# Designing an antibody Fv against an actinomycete protein

The target is an Actinomycetota protein, or one domain of it, often found clustered with signal peptidase and/or RNaseHII.

Target sequence: MSAEDLEKYETEMELQLYREYRDVVGLFSYVIETERRFYLANEYKIEVRNTADGEVFFELSLRDAWVWDMFRPARFVKNVRVVTFKDVNVEELTKAEL

Starting Fv, numbered sequentially along each chain: VH: QVQLQESGPGLVKPSETLSLTCTVSGGSISSGWDDWGWIRQPPGKGLEWIGSIFKSGRAYYNPSLKSRVTISVDTSKNQFSLKMNSMTAADTAVYYCAREKLLTTDSYETPDNIYFDYWGQGTLVTVSS VL: QSALTQPPSVSGAPGQRVAISCTGSSAIFGAGYAIHWYQQLPRTAPKLLIYGNSNRPSGVPDRFSGSQSGTSASLVITGLQPEDEADYFCQSYDSDTLSDVFGTGTKVTVL

Co-folded model of the target and the binder:
């Protein structure tokens, strides 16, 4: 399998992931972005923690969520917990009404 | 410190609906991030998860029971409830309510993984004509 | 069939070591879900014994220990005591059914 064949395969997986995202985004209240990926979720909590050495990190808890990950077999999840030392961005979405 | 107490009828007729309520004390459904679950145990047998609910009203169900189970929450009363339709003799069991905690780890992303840290005492429900 | 399987019973004399296995599918172990353990004394509700494979809640004696490797988890009781006679259940999450699942249960008998 060539490098070009791998690039085409990953591009098609990304397009399929985008189509799924487009179909489900209206079901969720929030977009949450981390340094690695983004999530859709209906509930979230962010807590600020410290390591023993005093470094600040974030513990993100998401519920009723969907994960932007093209290699994940099941993207709808009940819970996702993320630990990160980088910023977390949350945006509220306008959910589809009725 | 958290305590859970099941309440409801101990006898249900075949084909009728079971209705149970769990009252939480020493803790708060509305202020926490925990799920609240129902588990049952037929006499002499193992444990079966029925379903769980979060304070938002979002519930998750055992697929084998989903068609006839509804779980609801009333955060103002600090209670959550189970309704199970079309009861049969096979549904005779001790019914427990329990608090579900989400496992935390040092990993960047933790899979959905919960455990039940506080349990009610259980209530026997017998399905009999 | 994404159940967690345990031996139906194990036994040991006071002071001895017993181990209880918990085995399951890749939907649980391959997905990285932790295994939790419960003790159920006769005619009582289950009580959390081990969570996150190996963590003991406050009040659980250190003679109880848990571990996970491959497609299997184990609960070990050392220094077996008469009050340890109970049913023991493992529990985890099954990503194929999106369900919390309990093991088949193991009766521990103290001889």
């Amino acid at each position: 399998m060539s490098a070009e064949d791998l690039e085409k395969y990953e591009t098609e997986m990304e397009l399929q992931l985008y189509r799924e995202y487009r179909d489900v985004v209206g079901l969720f209240s929030y977009v949450i972005e981390t340094e690695r990926r983004f999530y859709l979720a209906n509930e979230y909590k962010i807590e600020v923690r410290n390591t023993a050495d005093g470094e600040v990190f974030f513990e993100l808890s998401l519920r009723d969520a969907w994960v932007w990950d093209m290699f994940r077999p099941a993207r709808f999840v009940k819970n996702v917990r993320v630990v990160t030392f980088k910023d977390v961005n949350v945006e509220e979405l306008t959910k589809a009404e009725l | 410190q958290v305590q859970l107490q099941e309440s409801g009828p101990g006898l249900v007729k075949p084909s009728e609906t079971l209705s149970l309520t769990c009252t939480v004390s020493g803790g708060s459904i509305s202020s926490g991030w925990d799920d609240w679950g129902w588990i049952r145990q037929p006499p002499g047998k193992g444990l079966e998860w029925i379903g769980s609910i979060f304070k938002s009203g979002r519930a998750y169900y055992n697929p084998s029971l989903k068609s006839r189970v509804t779980i609801s929450v009333d955060t103002s009363k600090n209670q959550f409830s189970l309704k199970m339709n079309s009861m049969t003799a096979a549904d005779t069991a001790v019914y427990y309510c329990a608090r579900e905690k989400l496992l935390t780890t040092d990993s960047y992303e933790t899979p959905d993984n919960i455990y039940f840290d506080y349990w009610g005492q259980g209530t026997l429900v017998t399905v009999s004509s | 069939q994404s159940a967690l399987t345990q031996p139906p019973s194990v036994s040991g004399a006071p002071g001895q070591r017993v181990a209880i296995s918990c085995t399951g599918s890749s939907a649980i172990f391959g997905a990285g879900y932790a295994i939790h353990w419960y003790q159920q004394l006769p005619r009582t509700a289950p009580k959390l014994l081990i969570y996150g494979n190996s963590n003991r809640p406050s009040g659980v004696p250190d003679r109880f220990s848990g571990s996970q490797s491959g497609t299997s988890a184990s609960l070990v009781i050392t220094g077996l005591q008469p009050e340890d006679e109970a049913d023991y259940f493992c529990q985890s999450y099954d990503s194929d059914t999106l369900s919390d699942v309990f093991g088949t249960g193991t009766k521990v008998t103290v001889l």

All structures and binding effects described here, however plausible, are computed predictions rather than measurements.

## Heavy-chain aromatic residues

The first candidate is heavy-chain W33I. In CDR-H1, Trp33 lies against the target's Glu43, Tyr44, Lys45, Ser61 and Arg63. The predicted change in binding is a large decrease from the parent, here the starting design. No reliable bound structure emerges. Isoleucine probably cannot cover the strand surface that the broad indole ring spans.

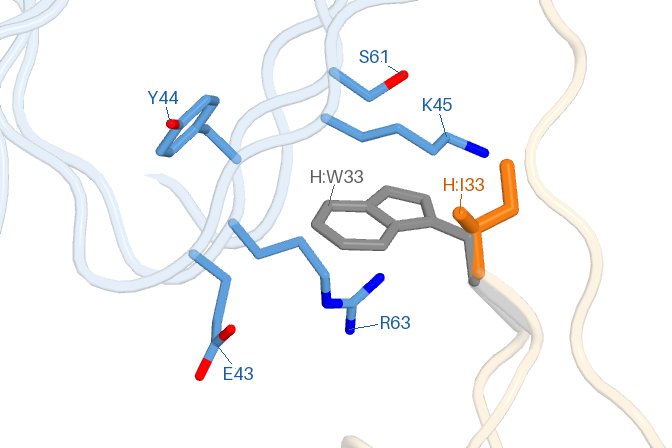
Heavy-chain W33I, overlaid on the parent's pose near target Glu43, Tyr44, Lys45, Ser61 and Arg63, with the old side chain gray, the new one orange and target residues blue. Only one of the repeated predictions is pictured each time, with dashes for its possible hydrogen bonds; the text counts only contacts that most of the models share.

Heavy-chain Y60W alters a CDR-H2 tyrosine that hydrogen-bonds to target Asp64 and rests against Lys78. Modelled binding holds steady, and the parent stays. Tryptophan loses the hydrogen bond but touches both residues, suggesting that an aromatic face matters more than the hydroxyl.

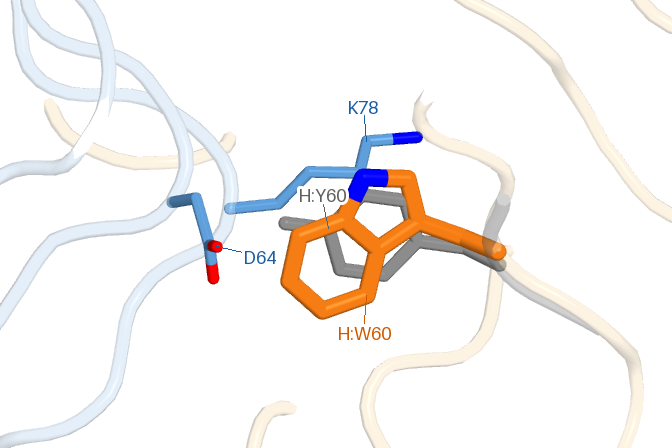
Heavy-chain Y60W beside target Asp64 and Lys78.

Next comes heavy-chain Y108P in CDR-H3. Tyr108 hydrogen-bonds to target Thr34, contacts Arg36 and Val82, and pairs backbone to backbone with Val83. The variant is predicted to underperform the parent badly and is dropped. Its placement on the target is uncertain. Proline lacks both the aromatic ring and a backbone NH, so it likely disrupts packing and strand pairing together.

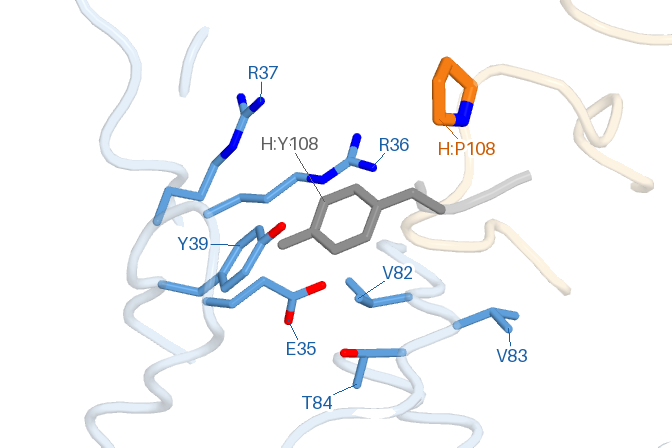
Heavy-chain Y108P, overlaid on the parent's pose near target Arg36, Val82 and Val83.

## CDR-H3 and CDR-L3

One candidate combines heavy-chain T104V with light-chain S95A. Thr104 sits against target Arg81, while Ser95 in CDR-L3 has no consistent target contact. With both adopted, the target is expected to be held more tightly, and this becomes the parent. Val104 stays against Arg81, and Ala95 grazes Ala74. Shedding hydroxyls may make these surfaces easier to bury, but neither substitution can be credited alone.

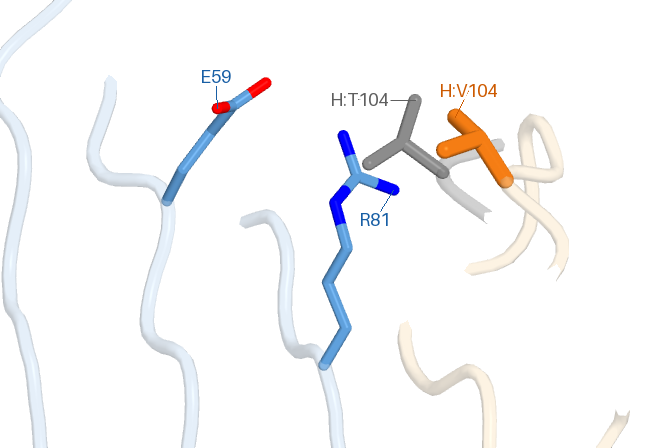
Heavy-chain T104V beside target Glu59 and Arg81.

Heavy-chain I114L reshapes a CDR-H3 side chain that contacts target Lys78. The model suggests that it enhances recognition, so it is carried forward. Leucine keeps the contact, and light-chain Tyr93 now meets Lys78 too, while heavy-chain Asp35 and Glu100 lose their salt bridges to it. Better packing around the lysine's hydrocarbon stem may outweigh those charge pairs.

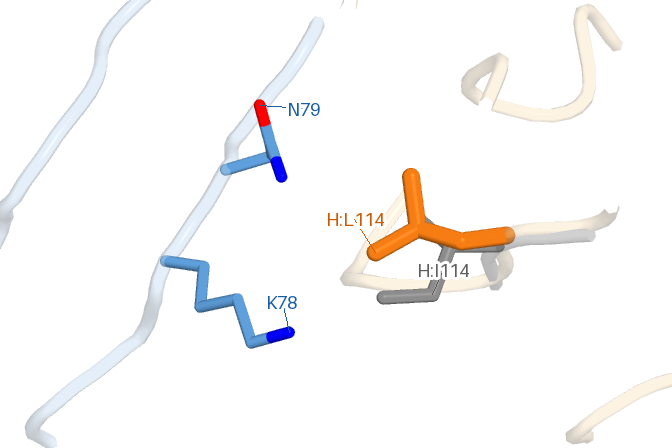
Heavy-chain I114L beside target Lys78 and Asn79.

Heavy-chain D112S is paired with the light-chain reversion A95S. Asp112 nestles against target Lys78 and Asn79, hydrogen-bonding to both backbones and to the Asn79 side chain; Ala95 just reaches Ala74. Relative to the parent, the pair greatly weakens the predicted association and is discarded. No dependable complex is obtained. Losing the aspartate's network is the likelier cause, though the two effects are not separated.

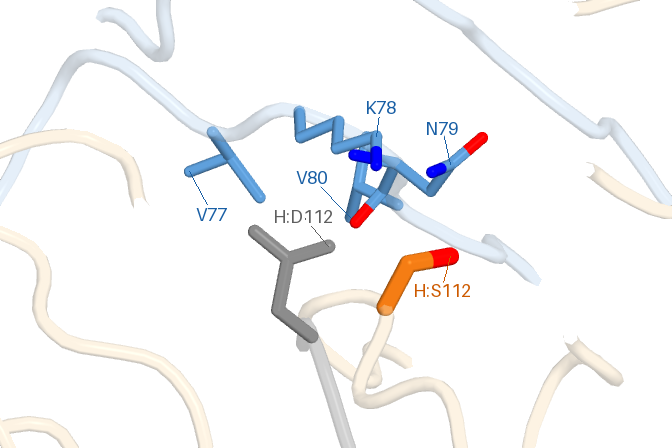
Heavy-chain D112S near target Val77, Lys78, Asn79 and Val80.

## The surfaces around target Glu43 and Lys78

Heavy-chain S56I replaces a CDR-H2 serine that brushes target Glu43. The computed effect is a decrease in binding, so serine remains. Isoleucine makes fuller contact with Glu43, but a nonpolar group probably displaces water from the carboxylate without supplying a hydrogen bond.

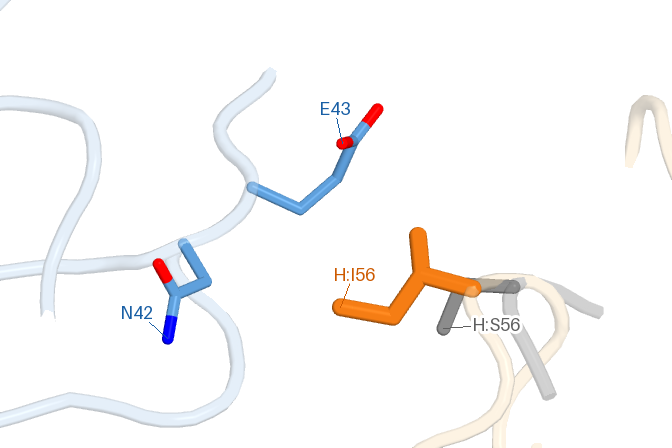
Heavy-chain S56I beside target Asn42 and Glu43.

The next candidate carries heavy-chain R58V and Y108W. Arg58 in CDR-H2 forms a salt bridge with target Asp64; Tyr108 has its earlier contacts and also touches Glu35. Binding stays about level in the model, and neither substitution is kept. Val58 gives up the bridge and only skims Glu43. Trp108 loses Thr34 and Glu35 but reaches Arg37, retaining Arg36, Val82 and the Val83 pairing. Heavy-chain Asp112 also gains contacts with Val77 and the Asn79 backbone. Both substitutions may be tolerated, or their effects may cancel.

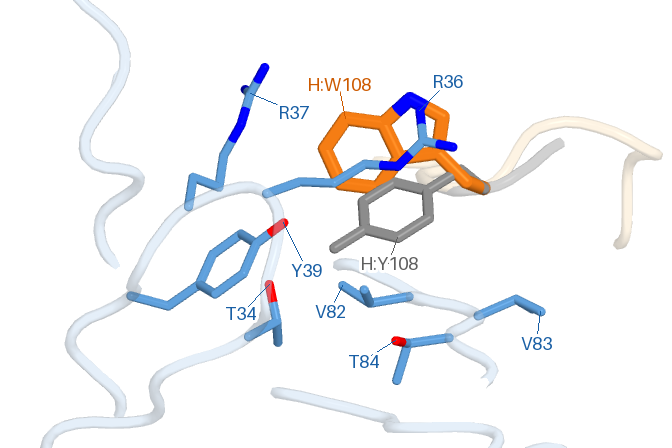
Heavy-chain Y108W near target Thr34, Arg36, Arg37, Val82 and Val83.

Light-chain Y93R changes the CDR-L3 ring lying against target Lys78. This variant's predicted binding falls short of the parent's, and tyrosine stays. Arginine puts a positive charge close to the lysine. Repulsion and lost ring contact plausibly explain the decline, even though heavy-chain Asp35 recovers its salt bridge to Lys78.

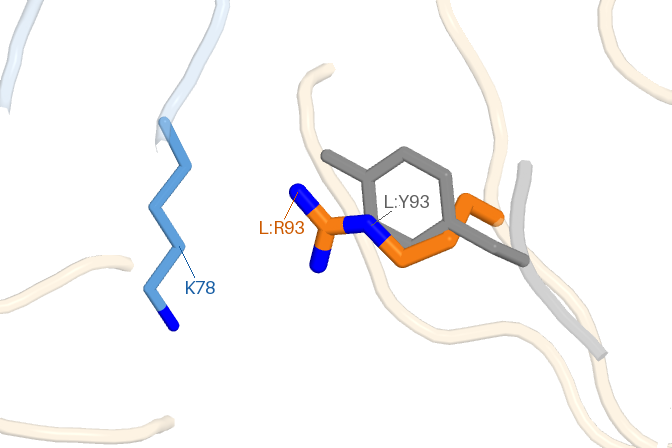
Light-chain Y93R beside target Lys78.

Heavy-chain W33P and R58K come together. Trp33 covers target Tyr44, Lys45, Ser61 and Arg63, and Arg58 pairs with Asp64. Should both be adopted, the target is predicted to be held far more weakly, so the parent stands. Pro33 makes only a backbone hydrogen bond to Arg63, and Lys58 touches Asp64 without a salt bridge. Given W33I, the missing indole is the main suspect.

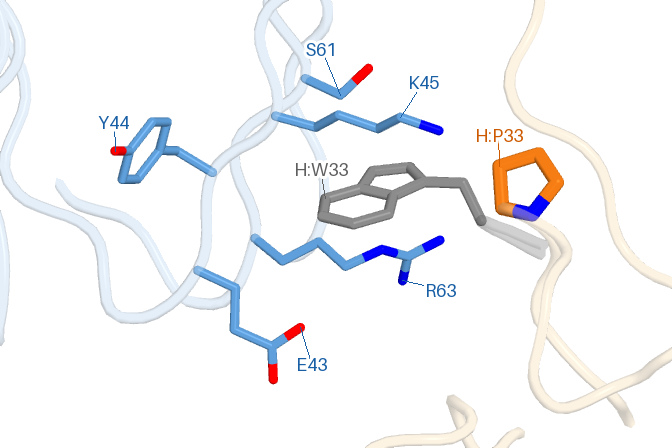
Heavy-chain W33P near target Tyr44, Lys45, Ser61 and Arg63.

Heavy-chain D112T revisits the aspartate that hydrogen-bonds to target Lys78 and Asn79. The model indicates that it severely hinders recognition, and it is set aside. Threonine makes only glancing contact with Asn79 and Val80, and the hydrogen bonds vanish. As with serine, a short hydroxyl side chain seems unable to replace the carboxylate.

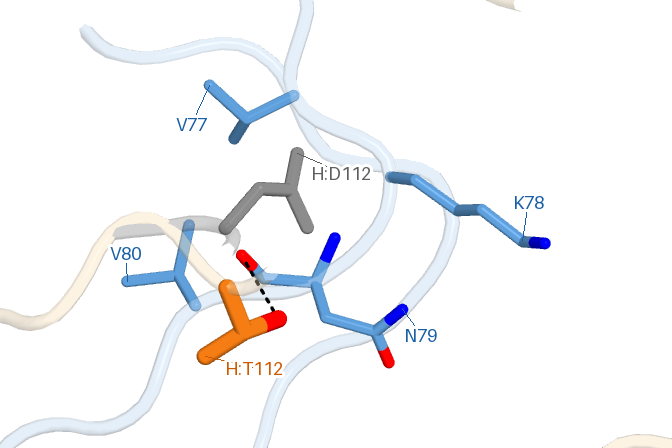
Heavy-chain D112T near target Lys78, Asn79 and Val80.

## The target's Arg63 to Arg81 region

Heavy-chain P111L concerns a CDR-H3 proline with no persistent target contact. Relative to the parent, it strengthens the computed association and is carried forward. Leucine reaches target Arg72 and Val80, while neighbouring heavy-chain Glu109 gives up Val80 and its Arg72 salt bridge and settles against Arg37. Heavy-chain Tyr108 and Asp112 add contacts with Thr84 and Val77, respectively. Filling a partly nonpolar patch probably helps, as may freeing the backbone from proline's ring.

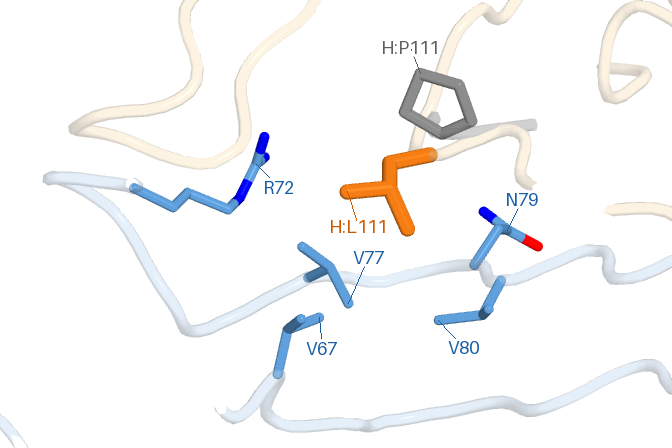
Heavy-chain P111L near target Val67, Arg72, Val77 and Val80.

Heavy-chain Y60R returns to the tyrosine between target Asp64 and Lys78. The predicted result is a large decrease in binding, so Tyr60 stays. Arginine touches Lys78 without engaging Asp64, and light-chain Leu98 loses its Lys78 contact. Since tryptophan is tolerated without the hydrogen bond, the likely problem is trading a neutral ring for a positive charge beside lysine.

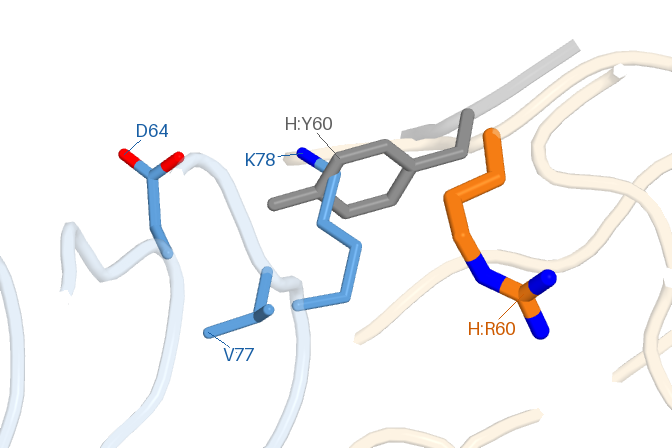
Heavy-chain Y60R near target Asp64 and Lys78.

Heavy-chain D34S removes a CDR-H1 charge in marginal contact with target Arg63. Modelled binding hardly moves, and the parent is retained. Serine touches Arg63 just as lightly, so the aspartate apparently gains little from the nearby opposite charge.

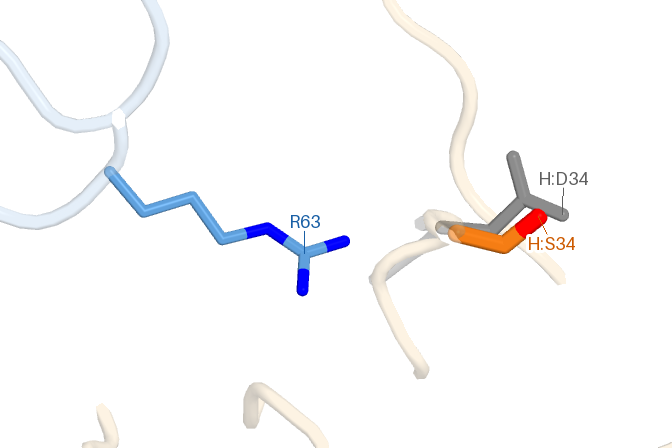
Heavy-chain D34S beside target Arg63.

Heavy-chain L111V shortens the side chain lying against target Arg72 and Val80. The variant's predicted binding parallels the parent's, and leucine is kept. Valine preserves both contacts and adds Val77, suggesting that the patch accepts either branched aliphatic residue.

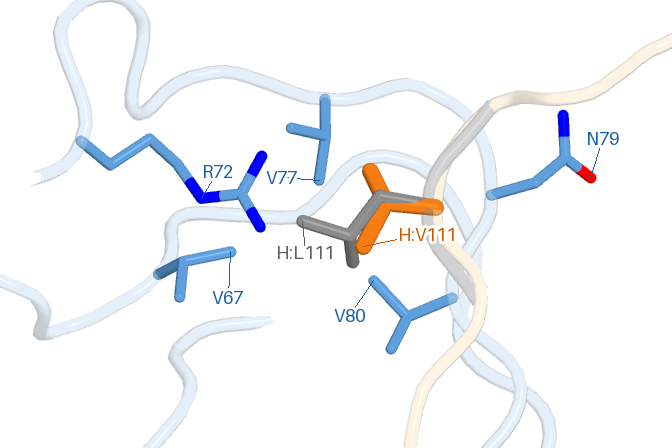
Heavy-chain L111V near target Arg72, Val77 and Val80.

Heavy-chain T110L is combined with heavy-chain L114Y. Thr110 pairs with the backbone of target Arg81, and Leu114 now lightly contacts Lys78 and Asn79. With both in place, the expected hold on the target is much weaker, and neither is adopted. Leu110 keeps the pairing, and both new side chains make more contact. However, hydrogen bonds from heavy-chain Thr105 to Arg81 and from Asp112 to the Asn79 side chain disappear. Added bulk may shift the loop, though either substitution could be responsible.

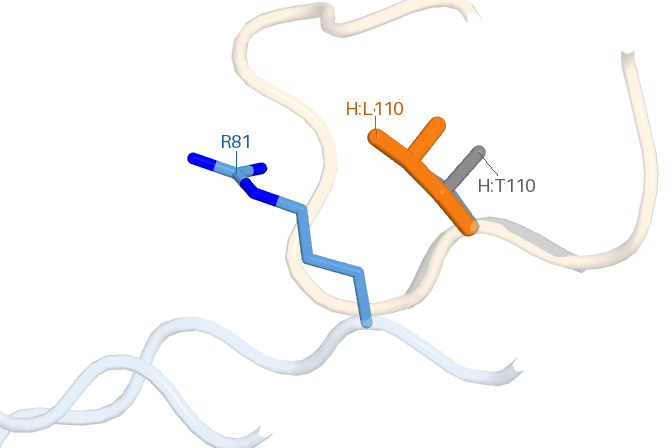
Heavy-chain T110L beside target Arg81.

Heavy-chain R58K, now on its own, changes the arginine that forms a salt bridge with target Asp64. The model suggests that recognition is essentially unaffected, and Arg58 remains. Lysine keeps the bridge here, so either cation seems to serve. This further implicates W33P in the earlier pair, although the parent differs.

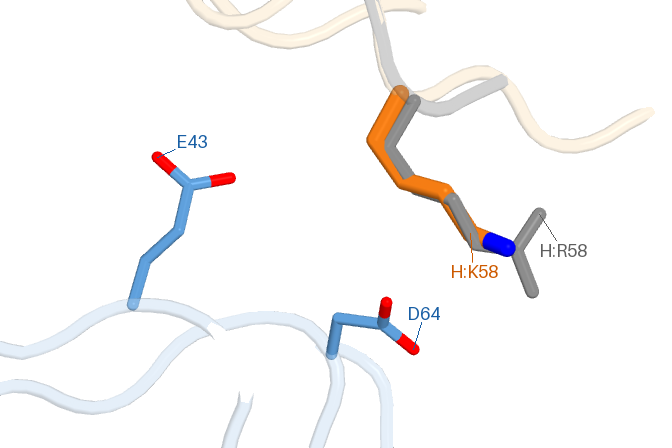
Heavy-chain R58K near target Glu43 and Asp64.

## The whole interface

The best design carries heavy-chain T104V, P111L and I114L with light-chain S95A. It is predicted to bind far better than the starting design, with a confidently modelled interface.

Final sequence: VH: QVQLQESGPGLVKPSETLSLTCTVSGGSISSGWDDWGWIRQPPGKGLEWIGSIFKSGRAYYNPSLKSRVTISVDTSKNQFSLKMNSMTAADTAVYYCAREKLLVTDSYETLDNLYFDYWGQGTLVTVSS VL: QSALTQPPSVSGAPGQRVAISCTGSSAIFGAGYAIHWYQQLPRTAPKLLIYGNSNRPSGVPDRFSGSQSGTSASLVITGLQPEDEADYFCQSYDADTLSDVFGTGTKVTVL

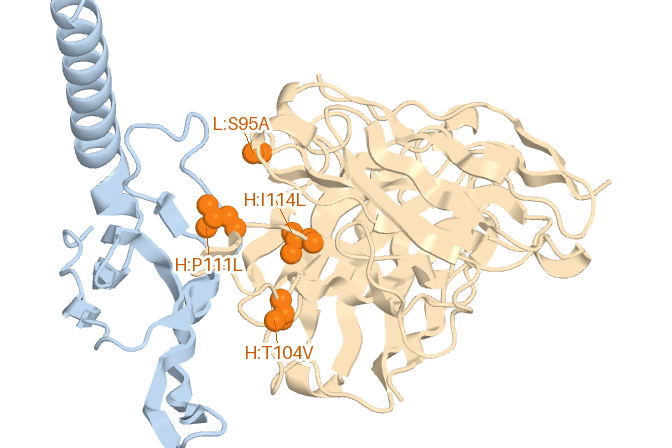
The final complex, with the target pale blue, the binder pale orange and side chains that differ from the start shown as orange spheres.

The predictions favor an interface carried mainly by the heavy chain. Trp33 supplies a broad ring over the target's strands, and Asp112 anchors CDR-H3 at target Lys78 and Asn79. Heavy-chain positions 108 and 110 pair with the backbones of target Val83 and Arg81, with an aromatic residue suiting 108. Leucine or valine fits at heavy-chain 111, and leucine is preferred to isoleucine at 114. Around target Lys78, the models favor aromatic rings at heavy-chain 60 and light-chain 93. Heavy-chain 34 and 58 appear more forgiving.

The predictions argue against shrinking heavy-chain Trp33, swapping Asp112 for a small hydroxyl residue, placing proline at 108, or enlarging 110 and 114 together. They also disfavor positive charge beside target Lys78 and a bulky nonpolar group at heavy-chain 56, where serine hydrogen-bonds to target Glu43 in the final model.